Designing a nanobody against the acetylase RimI

Let us begin with a leucine. It sits on a helix of our target, the ribosomal protein S18 acetylase RimI from Georgenia, and the hydrophobic side chains of our starting nanobody gather around it.

Here is the target: MGTVRTVEVRAVDPADTERLGRVLAEAYVSGAVIGPEDGYARDLRDVAGRLPHVVAVLAAYDGEEVLGGLTLTEAGTPEAEVAVAGELEIRMLAVAPQHQGRKVSLALLAAAEELGRAGGYDALVLSSLPAMSAAHRVYQRYGFDRVVERDWVADWDPQALADGTAPTLSVYRLPLEEPS

And here is the starting binder: QVQLVESGGGLVQAGDSLRLSCAASGRIPVVFYQGWFRQALGKEREFVAVIRILGGSTYYTDSVKGRFTISRDNAKNTVYLQMNSLKPEDTAVYYCARSRYDDLDLFPDERYYDYWGQGTQVTVSS

In silico complex, binder last:
């Protein structure tokens, strides 16, 4: 590679966990995925608290600036929603609103793929809410397969589940087999 | 349960080449560095070479620069060390190792490697 400037993805530096948490929460709130008082915003902010319980937390950097991140997890851990044995699950993917576009999210996905292959995982997997239409396009263009049979109804809001208003999350899977 | 297995060691003459391989059996928790250390008889284990998974940057101890090349294949579970122009002082047990730490200052330090192979003997006679 030449000297082309690119977004740098790393494991989040422990000194940056609070900054990353704010970026993630702000991206979800500004994107109207959650309200500002939503308890999930607190979960997003608490990067340091989830580090011991997940496979990794990645941050995308431009110099000292944190642009976005994601959490990698796997079956049998607290943060996993859909992964089965052999799958590496992407959670909490977000990019700061002022850096929105495909470049940062594609860099984060590429890093997740590199790490998944190096770890011997069979696939990356993730779930996405129906309203996140731009994200769905990114996953499809990146090469994720839509796996409709694994879709699931959100169970984190008992009232919405009881009322029949809980959303169905779309599952995407990227096989990590040897290149042909 | 993860096992790292080295292969490709042996007895060679000075000036010869060898290629070491390191394969993982099963899934390893996500790692950021994969590399090689070596231990000569009666000496402490020393850093040889490492590759960072994200981006593919490589780093070498000074005594092997220009002679050794670390690489990964696209299969993700195998790391190689190509050793050219071998010298008697390269004689050692070679260990592959993997680190969960993504830190440029810590990759030469064996204490920050979480997974180790059992080693393969490389002997270079004059």
């Amino acid at each position: 590679m030449g000297t082309v400037r690119t977004v740098e993805v790393r494991a989040v530096d422990p000194a940056d966990t609070e900054r990353l948490g704010r970026v993630l929460a702000e991206a979800y709130v500004s994107g109207a995925v959650i309200g500002p008082e939503d308890g999930y915003a607190r979960d997003l902010r608490d990067v340091a608290g989830r580090l011991p319980h997940v496979v990794a937390v990645l941050a995308a950097y431009d110099g000292e600036e944190v642009l976005g991140g994601l959490t990698l997890t796997e079956a049998g851990t607290p943060e996993a929603e859909v992964a089965v044995a052999g799958e590496l699950e992407i959670r909490m993917l977000a990019v700061a609103p002022q850096h929105q576009g495909r470049k940062v999210s594609l860099a984060l996905l590429a890093a997740a793929e590199e790490l998944g292959r190096a770890g011997g995982y069979d696939a990356l997997v993730l779930s996405s809410l129906p309203a996140m239409s731009a994200a769905h396009r990114v996953y499809q263009r990146y090469g994720f397969d839509r796996v409709v049979e694994r879709d699931w109804v959100a169970d984190w809001d008992p009232q919405a589940l009881a009322d029949g208003t809980a959303p169905t999350l779309s599952v995407y899977r990227l096989p990590l087999e040897e290149p042909s | 349960q993860v096992q790292l297995v080295e292969s490709g060691g042996g007895l060679v003459q000075a000036g010869d080449s060898l290629r070491l391989s390191c394969a993982a059996s099963g899934r390893i928790p996500v790692v950021f560095y994969q590399g090689w250390f070596r231990q000569a008889l009666g000496k402490e284990r020393e850093f040889v070479a490492v590759i960072r998974i994200l981006g593919g940057s490589t780093y070498y101890t000074d005594s092997v620069k220009g002679r050794f090349t670390i690489s990964r294949d696209n299969a993700k579970n195998t790391v190689y060390l190509q050793m050219n122009s071998l010298k008697p002082e390269d004689t050692a047990v070679y260990y592959c190792a993997r680190s969960r730490y993504d830190d440029l200052d810590l990759f030469p330090d064996e204490r920050y490697y979480d997974y180790w192979g059992q080693g393969t003997q490389v002997t270079v006679s004059s």

Every structure and outcome here is computed, with each verdict resting on a score for the predicted interface and none on an experiment. Residues are numbered sequentially along each chain, not by an antibody scheme.

That leucine is target Leu115, met by Val30 and Phe32 of the binder's CDR1 and by Ile53 and Leu54 of its CDR2. Each variant is compared with the parent sequence, the best design so far, and only a superior variant passes its mutations on.

1. S57D, in CDR2, leaves the score essentially unchanged. Neither serine nor aspartate keeps a lasting contact with the target, so the new charge probably has little to act on.

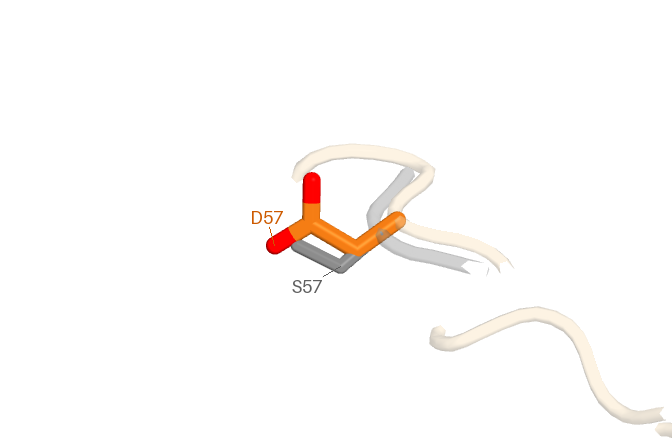
S57D is shown with the old side chain gray and the new one orange; target residues, blue in close-ups, are too distant to appear here. Here and below, any dashes link polar atoms that lie close in one sampled model; the text follows the consensus of the predictions, so the two can differ.

2. F32V, in CDR1, is predicted to diminish binding sharply. Phe32 rests against target Ala11, Leu58 and Leu115, and with valine the binder can no longer be placed reliably. A short, branched side chain probably cannot cover this hydrophobic patch.

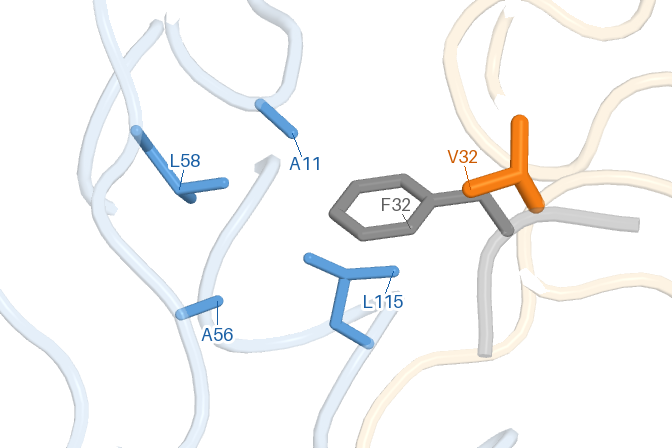
F32V is shown with target Ala11, Ala56, Leu58 and Leu115.

3. F32L is also far inferior by the score, again with no trustworthy binding arrangement. Leucine is larger than valine and still hydrophobic, which suggests that the patch needs the breadth or flatness of a ring.

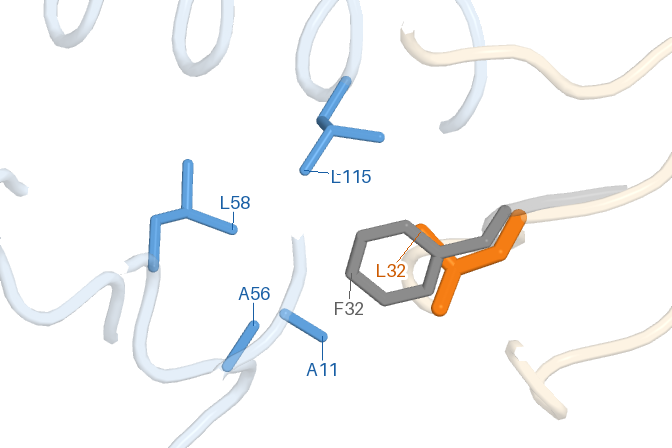
F32L is shown with target Ala11, Ala56, Leu58 and Leu115.

4. Q34D, in CDR1, scores about level with the parent sequence. Gln34 only grazes target Ala118, and aspartate gives up even that. Elsewhere, binder Val30, Gly55 and Arg72 pick up contacts with target Tyr121, Glu114 and Ala118, respectively, to no net benefit.

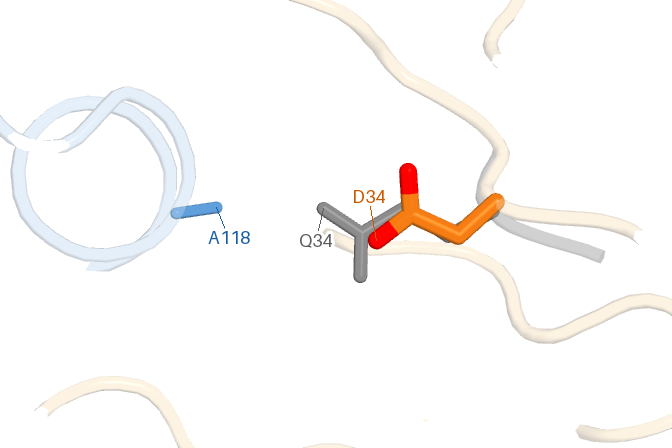
Q34D appears beside target Ala118.

5. R52E, in CDR2, is inferior by the score. Arg52 hydrogen-bonds to the backbone of target Val9, on a strand. Glutamate cannot donate that bond and instead forms a salt bridge with target Arg10, as binder Asp102 now does too, while binder Leu54 loses target Glu114. The new charge pairs apparently do not repay the losses.

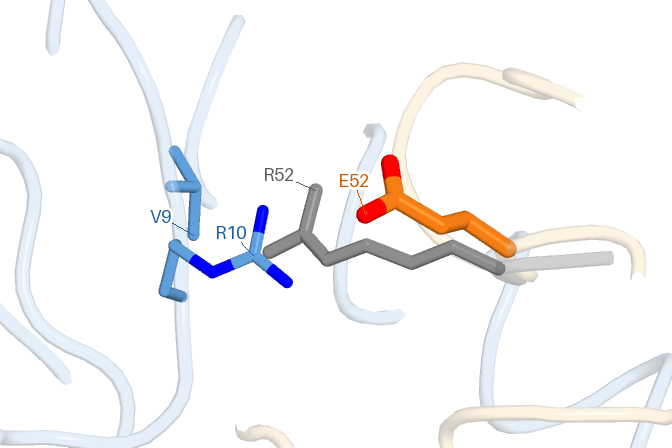
R52E is shown with target Val9 and Arg10.

6. Together, R27S, F32Q and R52Q are predicted to diminish binding greatly, and the binder's placement becomes uncertain. In the parent sequence, Arg27 of CDR1 lies against target Gly86, Gly120 and Tyr121 and forms a salt bridge with Asp122. Losing the Phe32 ring might be damage enough, but we cannot separate the mutations.

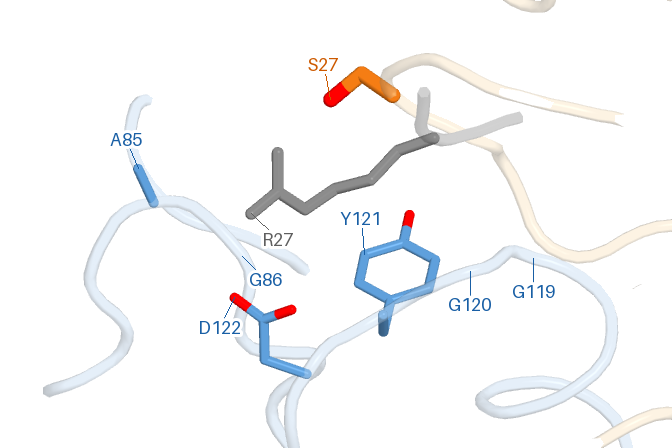
R27S, overlaid on the parent's pose, is shown with target Gly86, Gly120, Tyr121 and Asp122.

7. The variant with I28Y, R52F and I53V is inferior by the score. Tyr28, in CDR1, keeps the backbone bond to target Gly119, adds packing there and at Ala118, and hydrogen-bonds to the Ala118 backbone. Val53 retains isoleucine's contacts with target Glu114, Leu115 and Ala118. Phe52 loses the bond to target Val9, making it a likely but unproven cause.

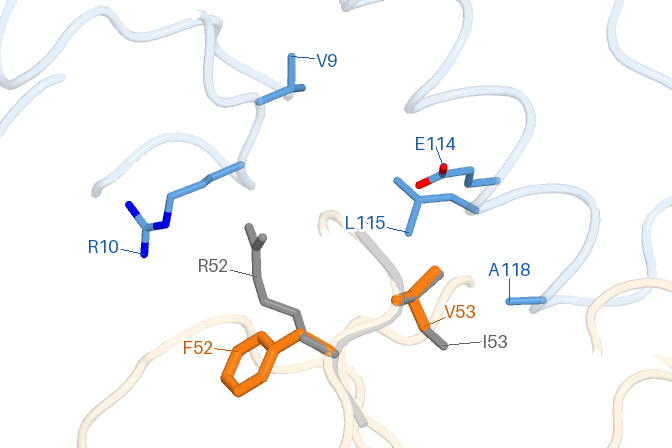
I53V and R52F appear with target Val9, Arg10, Glu114, Leu115 and Ala118.

8. L54Y, in CDR2, is far inferior by the score. Leu54 nestles against Ala111, Glu114 and Leu115 on the target helix. Tyrosine adds target Val9 and Ala110 but leaves Leu115, perhaps because it is too long for the same seat. New contacts from binder Asn74 and Asn77 to the helix do not compensate.

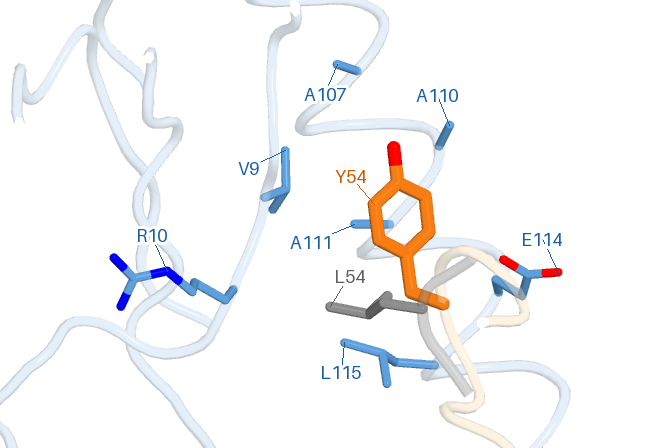
L54Y is shown with target Val9, Ala110, Ala111, Glu114 and Leu115.

9. F32W is predicted to diminish binding. Tryptophan keeps phenylalanine's partners and reaches target Arg10, but binder Val30 loses target Leu88 and Leu115, and binder Ile53 also loses Leu115. The larger ring seems better tolerated than valine or leucine, yet appears to push its neighbours off the patch.

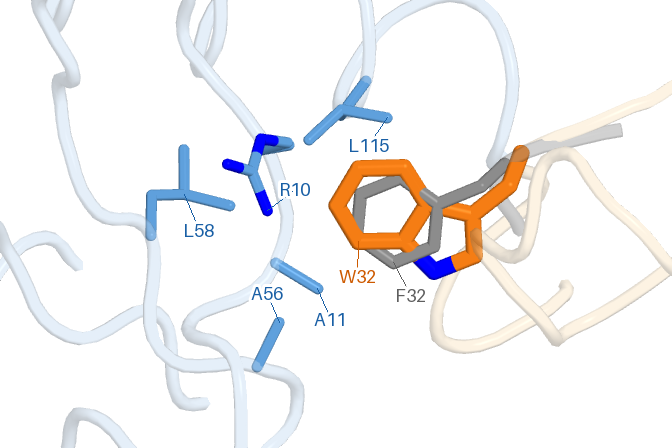
F32W appears among target Arg10, Ala11, Ala56, Leu58 and Leu115.

10. With R52M, the design is far inferior by the score. Methionine cannot donate the bond to target Val9 and finds no stable partner, and binder Leu54 again parts from target Glu114. Length alone seems a poor substitute for arginine's polar tip.

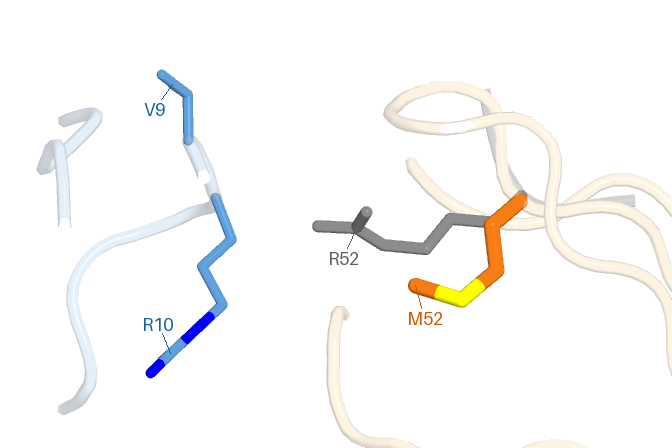
R52M is shown with target Val9 and Arg10.

11. R52N is likewise predicted to diminish binding sharply, with the same contacts lost. Asparagine can donate a hydrogen bond, but it is probably too short to reach the target's strand.

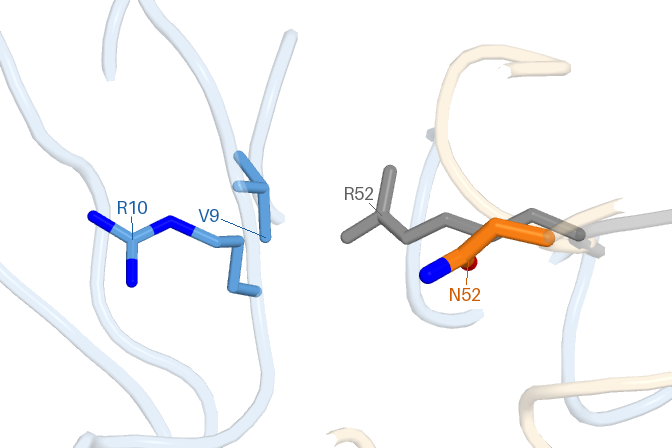
R52N is shown with target Val9 and Arg10.

12. Combining V30W, F32Y and R52Y gives a variant far inferior by the score, with no dependable model of the complex. Val30 had fitted against target Val55, Leu88 and Leu115. Added bulk may crowd that patch, though the loss of binder Arg52 could also explain the result.

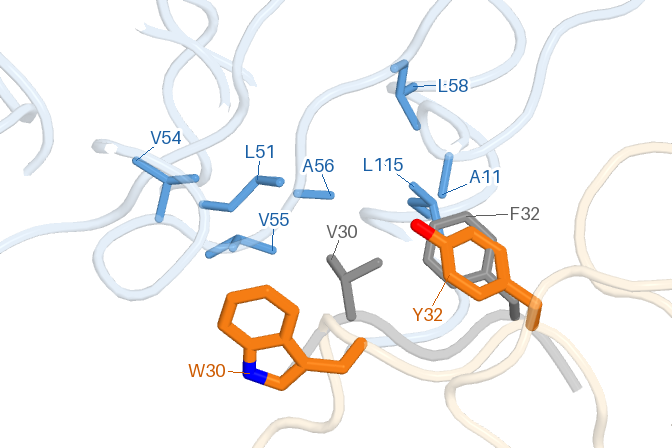
V30W and F32Y appear with target Ala11, Val55, Leu58 and Leu115.

13. R27L, F32I and L54F together are predicted to diminish binding greatly, leaving the binder's position unresolved. All the new side chains are hydrophobic, so oiliness alone seems insufficient. The single mutations at binder positions 32 and 54 make both suspects.

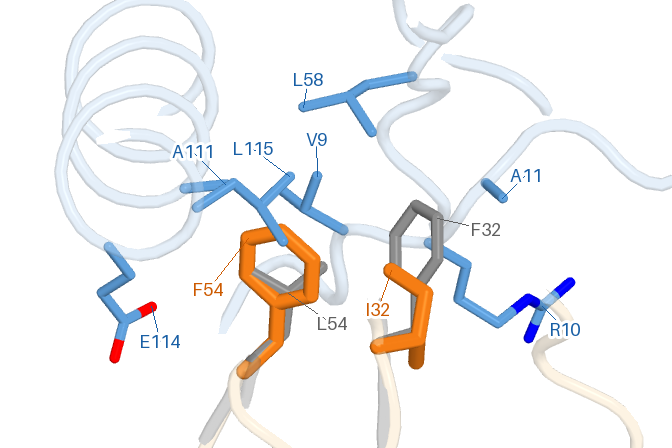
L54F and F32I, overlaid on the parent's pose, are shown with target Ala11, Leu58, Ala111, Glu114 and Leu115.

14. F107V, in CDR3, is superior by the score and joins the parent sequence. Neither residue holds a contact with the target. Binder Asn77 now touches target Ala118, while binder Ile53 leaves target Glu114. That Asn77 contact also appears in inferior variants, so the contacts do not explain the gain.

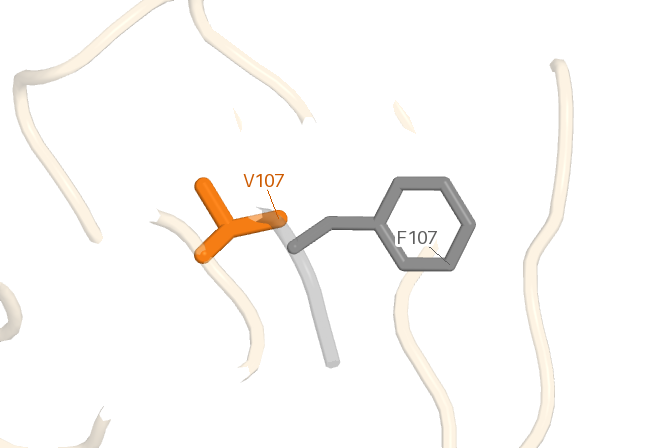
F107V is shown with no target residue near enough to draw.

15. D102R, in CDR3, is far inferior by the score to this new parent sequence. Asp102 leans on target Ala11 and hydrogen-bonds to its backbone, whereas with arginine no reliable complex emerges. Arginine cannot take over as a hydrogen-bond acceptor, and nearby target Arg10 may repel it.

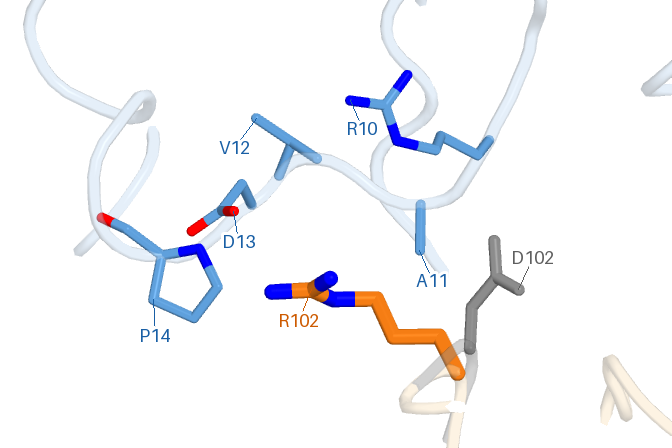
D102R appears beside the target stretch from Arg10 to Pro14.

16. I28T, P108S and E110P are together predicted to boost binding, and all are carried forward. Thr28 keeps the backbone bond to target Gly119 and adds a backbone hydrogen bond with Tyr121. CDR3 positions 108 and 110 have no persistent target contact before or after, though moving a proline may reshape that loop. No single mutation can take the credit.

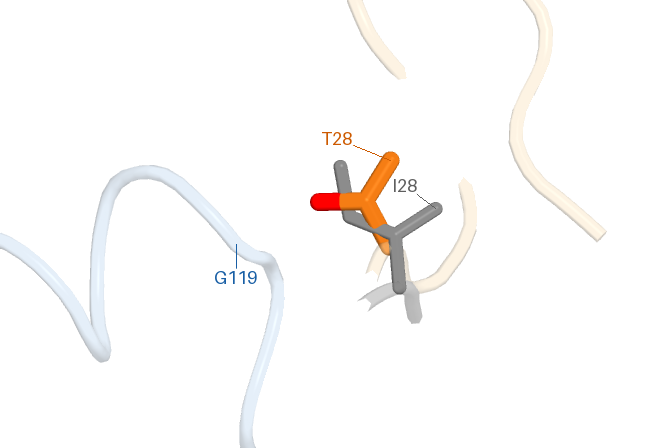
I28T is shown with target Gly119.

17. P29G, in CDR1, is superior by the score and is kept. Pro29 merely brushes target Tyr121, whereas Gly29 makes a backbone-to-backbone hydrogen bond with target Gly119. Glycine has the amide hydrogen and flexibility that proline lacks, which plausibly lets the two loops pair more closely.

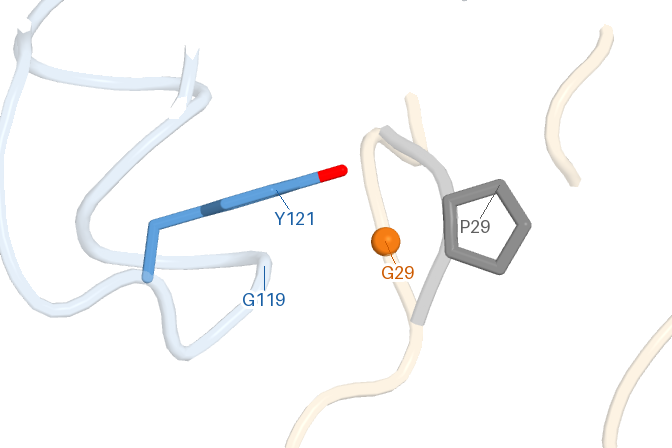
P29G is shown with target Gly119 and Tyr121.

The best design overall therefore carries I28T, P29G, F107V, P108S and E110P. It is far superior to the start by the score, and its interface is predicted with confidence.

Here is its sequence: QVQLVESGGGLVQAGDSLRLSCAASGRTGVVFYQGWFRQALGKEREFVAVIRILGGSTYYTDSVKGRFTISRDNAKNTVYLQMNSLKPEDTAVYYCARSRYDDLDLVSDPRYYDYWGQGTQVTVSS

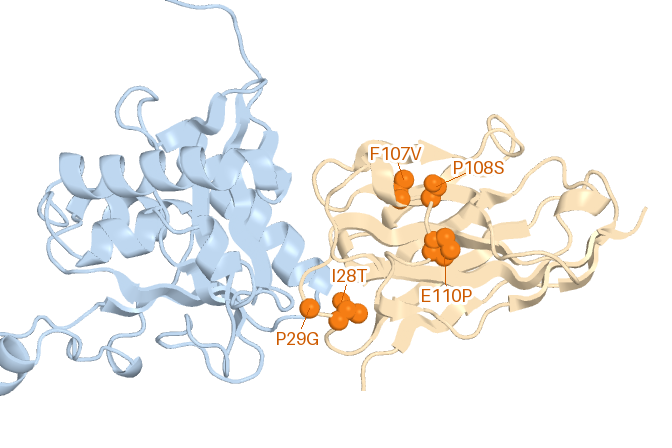
The final complex shows the target in pale blue, the binder in pale orange and the side chains that differ from the start as orange spheres.

So what does this target want? Around target Leu115, the predictions favor closely fitted hydrophobic side chains on the binder: phenylalanine at 32 and leucine at 54, alongside Val30 and Ile53, which are never mutated alone here. Along the target's strand, they favor a long hydrogen-bond donor, Arg52, for the Val9 backbone and an acceptor, Asp102, for the Ala11 backbone.

At the target's Gly119 loop, they favor a CDR1 backbone free to hydrogen-bond, as with Thr28 and Gly29. Nearby in the final model, binder Arg27 lies against target Gly120 and Tyr121, and binder Asn77 and Arg98 bond to the backbone of target Ala118. CDR3 positions away from the contact surface can matter too.

The predictions argue against shrinking or enlarging the binder's Phe32, putting a bulky ring at 54, reversing the charge at 102, or giving up the backbone bond from Arg52, even for a salt bridge.